Researcher: The target is a cyclic nucleotide-binding domain-containing protein: MFSQFRNKFPLTNEKWLEYTGYFNRVEIPAKTTLLEEGEISKKLFIIEKGCIRVWFNNNGKDLTTQFFFENQSVASIESFMKKIPSPVVVETIEPAIVWWIHKNDLDKILDEIKEIPELRERLINMLFERTFDYMKYFVSFIKDSPTQRYLNLIEERPQIIQRVPQHYIASYLGVTTVHLSRIKSKLLHNK

The starting antibody Fv is: VH: QVELVQSGAEVKKPGESLKISCKGSGYDFTIHPIGWVRQAPGKGLEWMGIIDPGDGVTRYSPSFQGQVTISADKSISTAYLQWSSLKASDTAMYYCATIDQLKGVPEYWGQGTLVTVSS VL: DIALTQPASVSGSPGQSITISCTGTSSDTGDINDVSWYQQHPGKAPKLMIYDDSKRASGVSNRFSGSKSGNTASLTISGLQAEDEADYYCSSRVSYTKSIVFGGGTKLTVL

In silico complex, binder last:
Amino acid sequence: MFSQFRNKFPLTNEKWLEYTGYFNRVEIPAKTTLLEEGEISKKLFIIEKGCIRVWFNNNGKDLTTQFFFENQSVASIESFMKKIPSPVVVETIEPAIVWWIHKNDLDKILDEIKEIPELRERLINMLFERTFDYMKYFVSFIKDSPTQRYLNLIEERPQIIQRVPQHYIASYLGVTTVHLSRIKSKLLHNK
Amino acid sequence: QVELVQSGAEVKKPGESLKISCKGSGYDFTIHPIGWVRQAPGKGLEWMGIIDPGDGVTRYSPSFQGQVTISADKSISTAYLQWSSLKASDTAMYYCATIDQLKGVPEYWGQGTLVTVSS
Amino acid sequence: DIALTQPASVSGSPGQSITISCTGTSSDTGDINDVSWYQQHPGKAPKLMIYDDSKRASGVSNRFSGSKSGNTASLTISGLQAEDEADYYCSSRVSYTKSIVFGGGTKLTVL
């Protein structure tokens, strides 16, 4: 279901039904792998309910690059766009309801909307906003300590703190679960 | 283990009604849709339609729209294929199969139900 | 309208490799990209062998491999064995209607 997006796109009802008809709704358990590392990504997912984690194995170390929640889209973008092996795993960490679309169908939609000036402008703006988010994350990882990155999560993305199990949070911060416990303990004692 | 068990072979006359069944076990019946596939004697596989047992939504191949009824009773994990008036051309093997929504294809198949319609 | 064309038959000797082709005619490029392959022995239900163009279904021997180039998908069976003699069907899912299209089937004979 995409009713929350209907008014954001100047499409006829016929075209809206056509585009949303390419999507496939599926209910899946927690800890379901949607894309394996090394697999070529052919699907983009939109989350109706649940949380999806994107992660990779670095010499036995599980490292999370991002968490995605309701109304967000997720794919292994480079693999999806370039048709190359994915550097990451895409996995549910809660029971989820997702909508997926095959790359070829999404390409048809994008080819059509890019020829419509208002829709093309919305697409361009969405890409820039994703770029800005990635740049902010990249700068924070270089600039901030793990403790500061944890504080940033509390302030900016409290739903991660509230919903995500601690070991995945540690993976996201690039620290061990023991180190995360020490960070949390130190912050409580300094208050 | 996923298993689909279909009802037994049927011998019918033109104009008679028929309802055949496909019982699923070893998985959550409400998660995976059930598709129906026809195979006429000596012929290839033909897609007939699909039902999502969770909400009961059905989709039919254009060739079979209005020709058959697909239904399910999720309380007994069973899908059905039904004719109100059989024709001799309905003589075929009928398979049910689970549709994995992420793979998008028929995955686990029933053993088939042979339907013979002759005068 | 989407159609999948297969050769009516192929044959090979034990130990050889054979390839079965499946060529799509479609108004959409995506219709052939999700090709699956089914094996059907006489009197038996079809068995899923390959999905998503090249992924083997659970329990399928690595002698079976799938590939795709352009609008043509291929099933390759290496090290042919007598039990490989069967009918083989390709299929594709039509995204908008959610329908499945099957090829006409290929009879593999092991000589």
């Amino acid at each position: 279901m995409f009713s929350q997006f209907r008014n954001k796109f100047p499409l006829t009802n016929e075209k809206w039904l056509e585009y949303t008809g390419y999507f496939n709704r599926v209910e899946i358990p927690a800890k379901t792998t949607l894309l394996e590392e090394g697999e070529i990504s052919k699907k983009l997912f939109i989350i109706e309910k649940g949380c999806i984690r994107v992660w990779f194995n670095n010499n036995g170390k599980d490292l999370t690059t991002q968490f995605f929640f309701e109304n967000q889209s997720v794919a292994s973008i480079e693999s999806f766009m370039k048709k190359i092996p994915s550097p990451v795993v895409v996995e549910t960490i809660e029971p989820a309801i997702v909508w997926w679309i095959h790359k070829n169908d999404l390409d048809k939609i994008l080819d059509e909307i890019k020829e419509i000036p208002e829709l093309r402008e919305r697409l361009i703006n969405m890409l820039f906003e994703r770029t800005f988010d990635y740049m902010k994350y990249f700068v924070s990882f270089i600039k901030d300590s793990p403790t500061q990155r944890y504080l940033n999560l509390i302030e900016e993305r409290p739903q991660i703190i509230q919903r995500v199990p601690q070991h995945y949070i540690a993976s996201y911060l690039g620290v061990t679960t023991v180190h995360l416990s020490r960070i949390k303990s130190k912050l409580l004692h300094n208050k | 283990q996923v298993e689909l068990v279909q009802s037994g072979a049927e011998v019918k006359k033109p104009g008679e009604s028929l309802k055949i069944s496909c019982k699923g076990s070893g998985y959550d019946f409400t998660i995976h849709p059930i598709g129906w596939v026809r195979q006429a004697p000596g012929k290839g596989l033909e897609w007939m339609g699909i039902i999502d047992p969770g909400d009961g939504v059905t989709r039919y191949s254009p060739s079979f729209q209005g020709q058959v009824t697909i239904s399910a009773d999720k309380s007994i994990s069973t899908a059905y294929l039904q004719w109100s008036s059989l024709k001799a051309s309905d003589t075929a093997m009928y398979y049910c199969a689970t549709i994995d929504q992420l793979k998008g294809v028929p995955e686990y198949w029933g053993q088939g139900t042979l339907v013979t319609v002759s005068s | 309208d989407i159609a999948l064309t297969q050769p009516a038959s192929v044959s090979g000797s034990p130990g050889q490799s054979i390839t079965i082709s499946c060529t799509g005619t479609s108004s959409d490029t995506g219709d052939i990209n999700d090709v699956s392959w089914y094996q059907q022995h006489p009197g038996k239900a079809p068995k899923l062998m390959i999905y998503d163009d090249s992924k083997r279904a659970s329990g399928v021997s690595n002698r079976f491999s799938g590939s795709k180039s352009g609008n043509t998908a291929s099933l390759t069976i290496s090290g042919l064995q007598a039990e490989d003699e069967a009918d083989y069907y390709c299929s594709s899912r039509v995204s908008y209607t959610k329908s499945i299209v099957f090829g006409g089937g290929t009879k593999l004979t092991v000589l």

Where do they meet?

Modeller: The heavy chain's CDR-H3 lies against target V26, I28, L34 and W100. The light chain meets a helix bearing E18 and Y22, a charged loop with E39 and K42, and the stretch from H102 to D105. Numbering is sequential along each chain, and residues not marked heavy or light are the target's. All structures and binding outcomes here are computed predictions, not measurements.

Researcher: I'm worried light Y96G might wreck binding. Should I be?

Modeller: No, predicted binding is about the same. Removing this CDR-L3 ring gives up packing against E18 and Y22, while the glycine backbone hydrogen-bonds to D105 and light D34 gains a salt bridge with K42. These may offset the loss. The tyrosine stays.

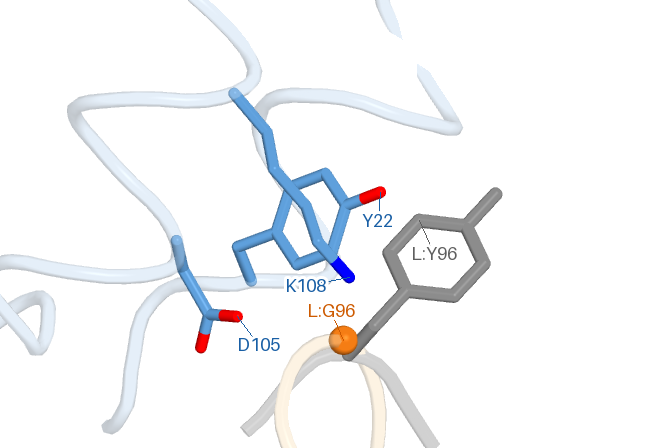
Light Y96G near Y22, D105 and K108, with the old side chain overlaid in gray, the new residue orange and target residues blue. The close-ups each come from a single predicted structure, whose polar contacts are dashed; only those that persist from model to model count as bonds in the text.

Researcher: Is heavy L102F better, worse or the same for binding?

Modeller: The same, by prediction. This CDR-H3 leucine touches I28 and L34, with a backbone hydrogen bond to K43. Phenylalanine instead rests against L34, K43 and F45, suggesting that either hydrophobic side chain suits the patch. Leucine is retained.

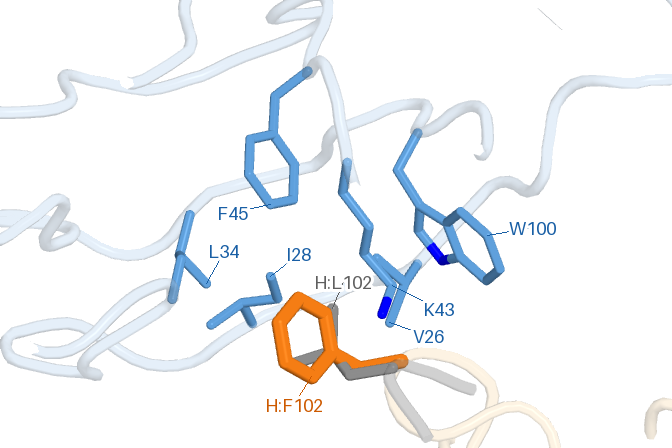
Heavy L102F among I28, L34, K43 and F45.

Researcher: Would heavy Q101I, heavy L102I and light G30L together make binding weaker or stronger?

Modeller: Far weaker, most likely, so none is kept. Heavy Q101 originally lies against V26 and bonds to W100 through its backbone, while light G30 has no steady contact. The variant cannot be placed reliably on the target. Adjacent beta-branched isoleucines might distort CDR-H3, but this round isolates no single cause.

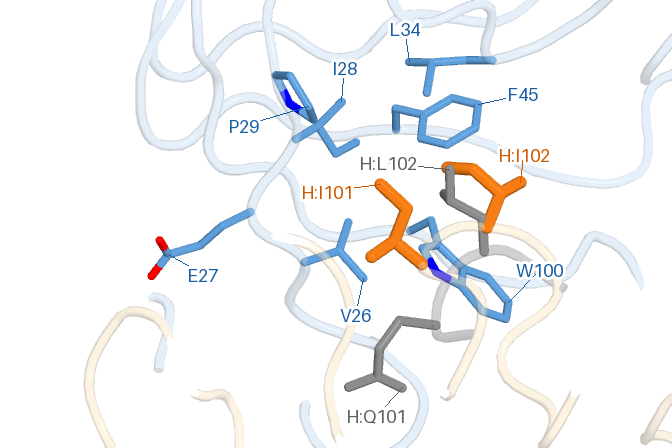
Heavy Q101I and L102I with target V26, I28, L34 and W100.

Researcher: Would one anticipate poorer binding with heavy L102G, light T29N and light D52Y?

Modeller: Yes, much weaker binding is anticipated, and the pose is again uncertain. Glycine removes the leucine's hydrophobic side chain, and tyrosine removes a CDR-L2 charge that pairs with K42. Either could matter, as could the change at light T29, though it has no stable contact to lose. The starting design stands.

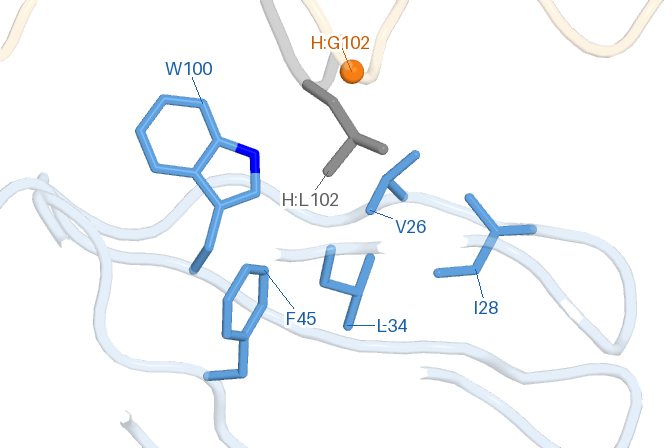
Heavy L102G overlaid on the earlier pose, beside I28, L34 and F45.

Researcher: Should I worry about light G30L on its own?

Modeller: Yes, binding is predicted to worsen, so glycine stays. Neither residue holds a contact with the target. Light D52 loses its backbone bond to K42, while light I32 and light D34 gain polar contacts. That doesn't explain the decline; perhaps CDR-L1 needs glycine's backbone freedom.

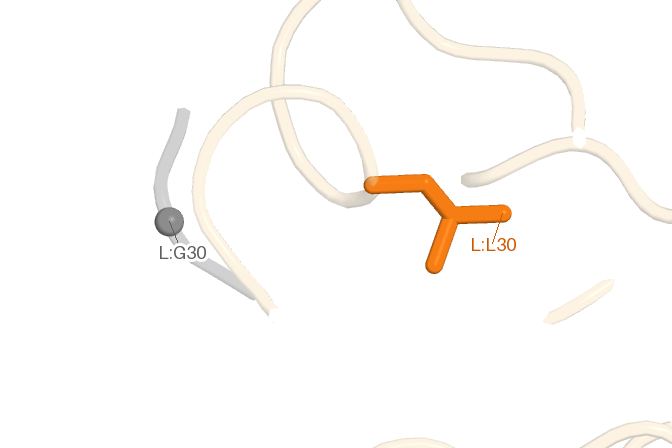
Light G30L with the old binder overlaid, and no target residue close enough to draw.

Researcher: How does light R93F compare: better, worse or the same?

Modeller: Far better in the prediction, and it becomes the best design so far. In CDR-L3, arginine's hydrogen bond to N24 gives way to a ring packed against both N24 and W100. An aromatic face probably suits that tryptophan better than a flexible, charged side chain. Elsewhere, heavy L102 reaches F45 but loses its backbone bond to K43, and light D34 forms salt bridges with K42 and K43.

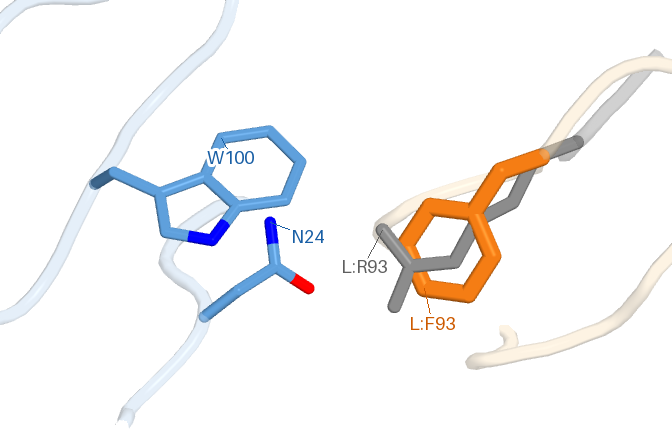
Light R93F beside N24 and W100.

Researcher: Would adding heavy Q101M weaken binding or strengthen it?

Modeller: Strengthen it, most likely, and it is carried forward. Methionine keeps the V26 packing and the backbone bond to W100, giving up a hydrogen bond that glutamine by now makes to the R25 backbone. A flexible nonpolar side chain may be a better neighbor for valine. Light D28 also gains a salt bridge with K108.

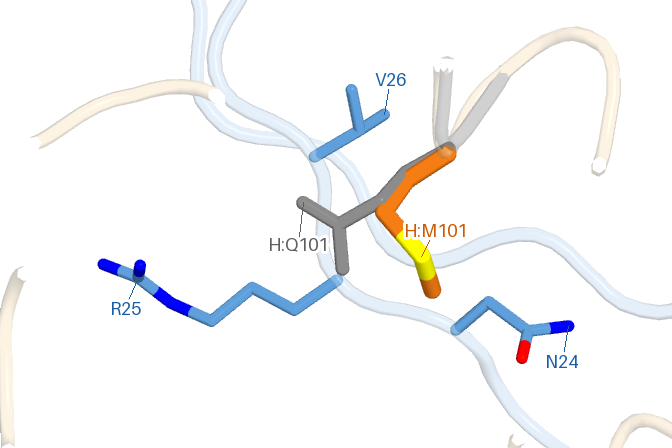
Heavy Q101M beside N24, R25 and V26.

Researcher: Would one expect heavy L102S to bind less well than the best design so far?

Modeller: Yes, far weaker binding is expected. Serine makes a backbone hydrogen bond to K43, but the packing against L34 and F45 disappears, as does light D34's bridge to K43. A small polar residue apparently cannot cover this hydrophobic patch, so leucine remains.

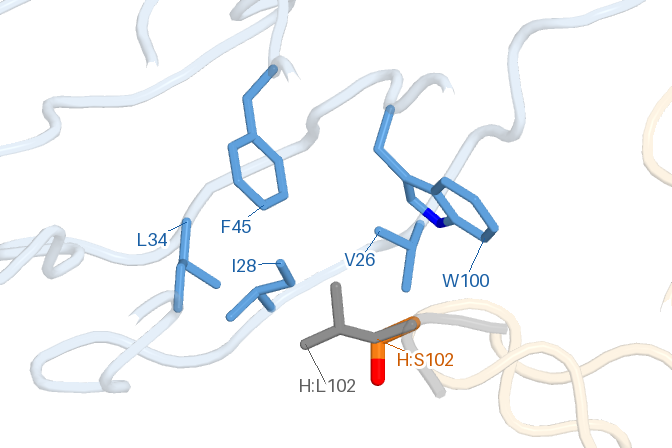
Heavy L102S with I28, L34 and F45.

Researcher: I'm worried that combining heavy D28T, heavy G54R and heavy G104A might wreck binding. Should I be?

Modeller: No, the combination is predicted to enhance it, and all three are kept. None of the original residues steadily touches the target. Now heavy A104 in CDR-H3 meets W100, and heavy R54 in CDR-H2 lies against R25 despite their like charges. Heavy T28 in CDR-H1 still has no lasting contact, though nearby heavy I31 reaches E27. Added packing may explain the gain, but no substitution can take individual credit.

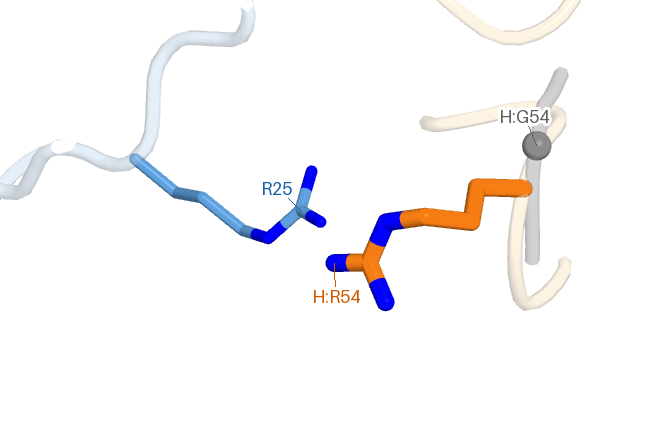
Heavy G54R beside R25.

Researcher: Is light K98F better, worse or the same as that design?

Modeller: Worse, as modelled. This CDR-L3 lysine hydrogen-bonds to N24 and the backbones of G21 and F23, whereas phenylalanine only grazes N24. Backbone carbonyls there probably need a donor, which the ring cannot supply. Lysine stays.

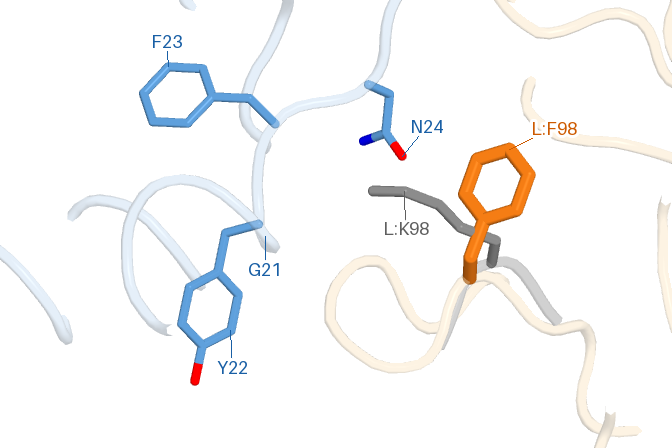
Light K98F with G21, Y22, F23 and N24.

Researcher: Would heavy M101F bind more weakly or more strongly?

Modeller: More weakly, most likely. The backbone bond to W100 survives, but methionine's contacts with N24 and V26 go, and heavy R54 trades R25 packing for a salt bridge with E27. A rigid ring may fit this strand less well than a flexible chain, so methionine is retained.

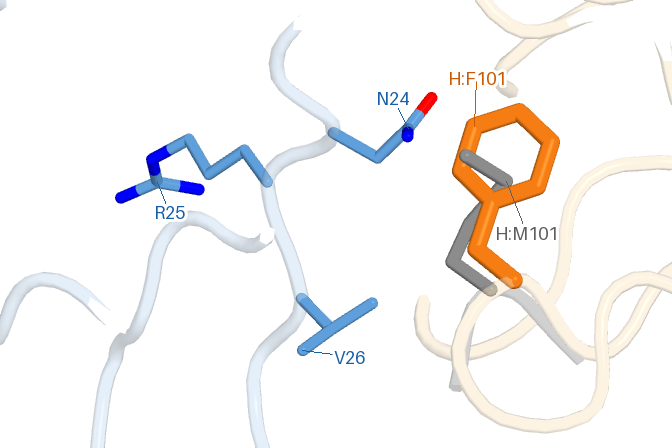
Heavy M101F beside N24, R25 and V26.

Researcher: Would one anticipate weaker binding from light V35I?

Modeller: No, comparable binding is anticipated. Neither side chain at this CDR-L1 position steadily contacts the target, which may be why the extra carbon is tolerated, even though light D34 loses its bond to H102 and light S95 its contact with Y22. Valine remains.

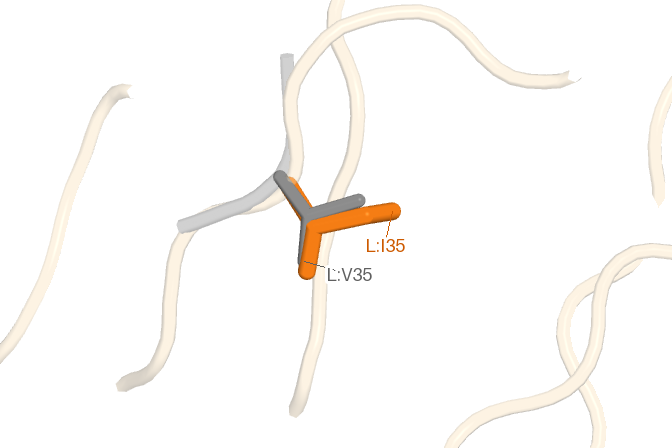
Light V35I, with no target residue near enough to show.

Researcher: Should I be concerned that light F93T might harm binding?

Modeller: Yes, predicted binding worsens. Threonine loses the ring's packing against N24 and W100 and makes no steady contact of its own. It is probably too short to reach them, so phenylalanine stays.

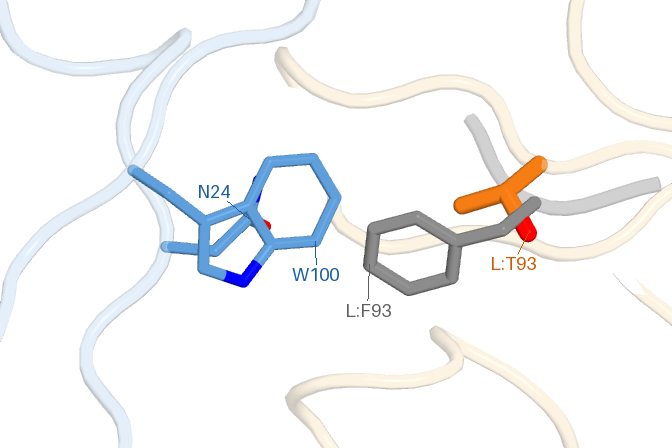
Light F93T beside N24 and W100.

Researcher: Are light D53E, light S95P and light Y96F together better, worse or the same?

Modeller: Worse, by prediction, and none is adopted. Glutamate preserves the salt bridge with K42, and phenylalanine keeps tyrosine's contacts with E18, G21 and Y22. Proline touches H102 in place of serine's Y22 contact and N24 hydrogen bond, and light D34 loses its bridge to K42. Proline's constrained backbone is a plausible cause, but this round doesn't isolate it.

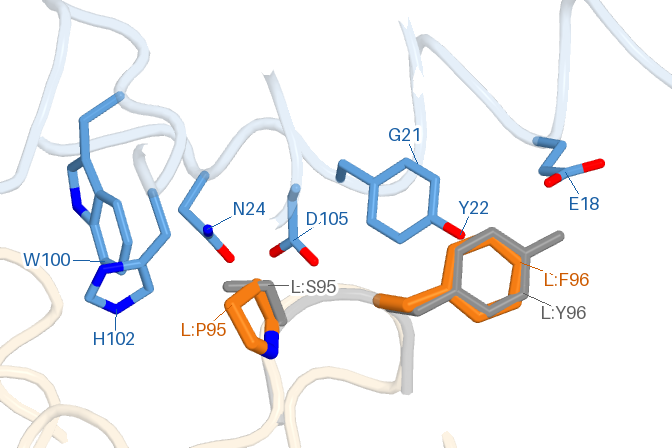
Light S95P and Y96F with target E18, Y22, N24 and H102.

Researcher: Which design comes out best overall?

Modeller: The one carrying light R93F with heavy D28T, G54R, Q101M and G104A. It is predicted to bind far better than the start, with a confidently modelled interface: VH: QVELVQSGAEVKKPGESLKISCKGSGYTFTIHPIGWVRQAPGKGLEWMGIIDPRDGVTRYSPSFQGQVTISADKSISTAYLQWSSLKASDTAMYYCATIDMLKAVPEYWGQGTLVTVSS VL: DIALTQPASVSGSPGQSITISCTGTSSDTGDINDVSWYQQHPGKAPKLMIYDDSKRASGVSNRFSGSKSGNTASLTISGLQAEDEADYYCSSFVSYTKSIVFGGGTKLTVL

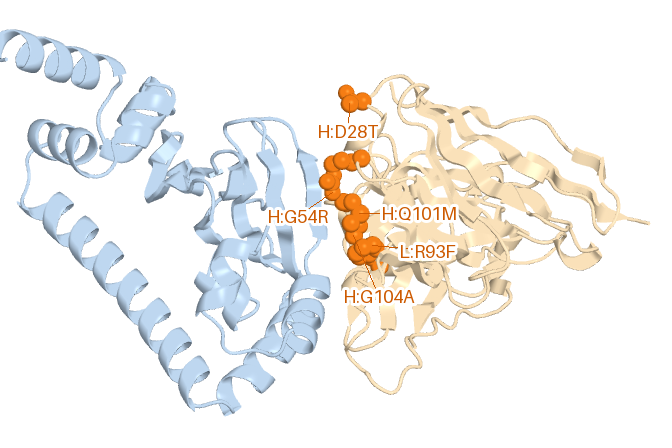
The final complex, with the target pale blue, the binder pale orange and side chains that differ from the start as orange spheres.

Researcher: What does this target want from a binder?

Modeller: The predictions favor well-fitted hydrophobic packing: an aromatic ring at light 93 against N24 and W100, flexible methionine at heavy 101 along V26, and leucine or phenylalanine at heavy 102 over L34 and F45. Heavy T28, R54 and A104 are favored as a group. Around that core, they favor keeping a donor such as lysine at light 98 and glycine at light 30, while acidic light-chain residues pair with K42. They argue against small polar residues at heavy 102 or light 93, leucine at light 30, and phenylalanine at heavy 101 or light 98.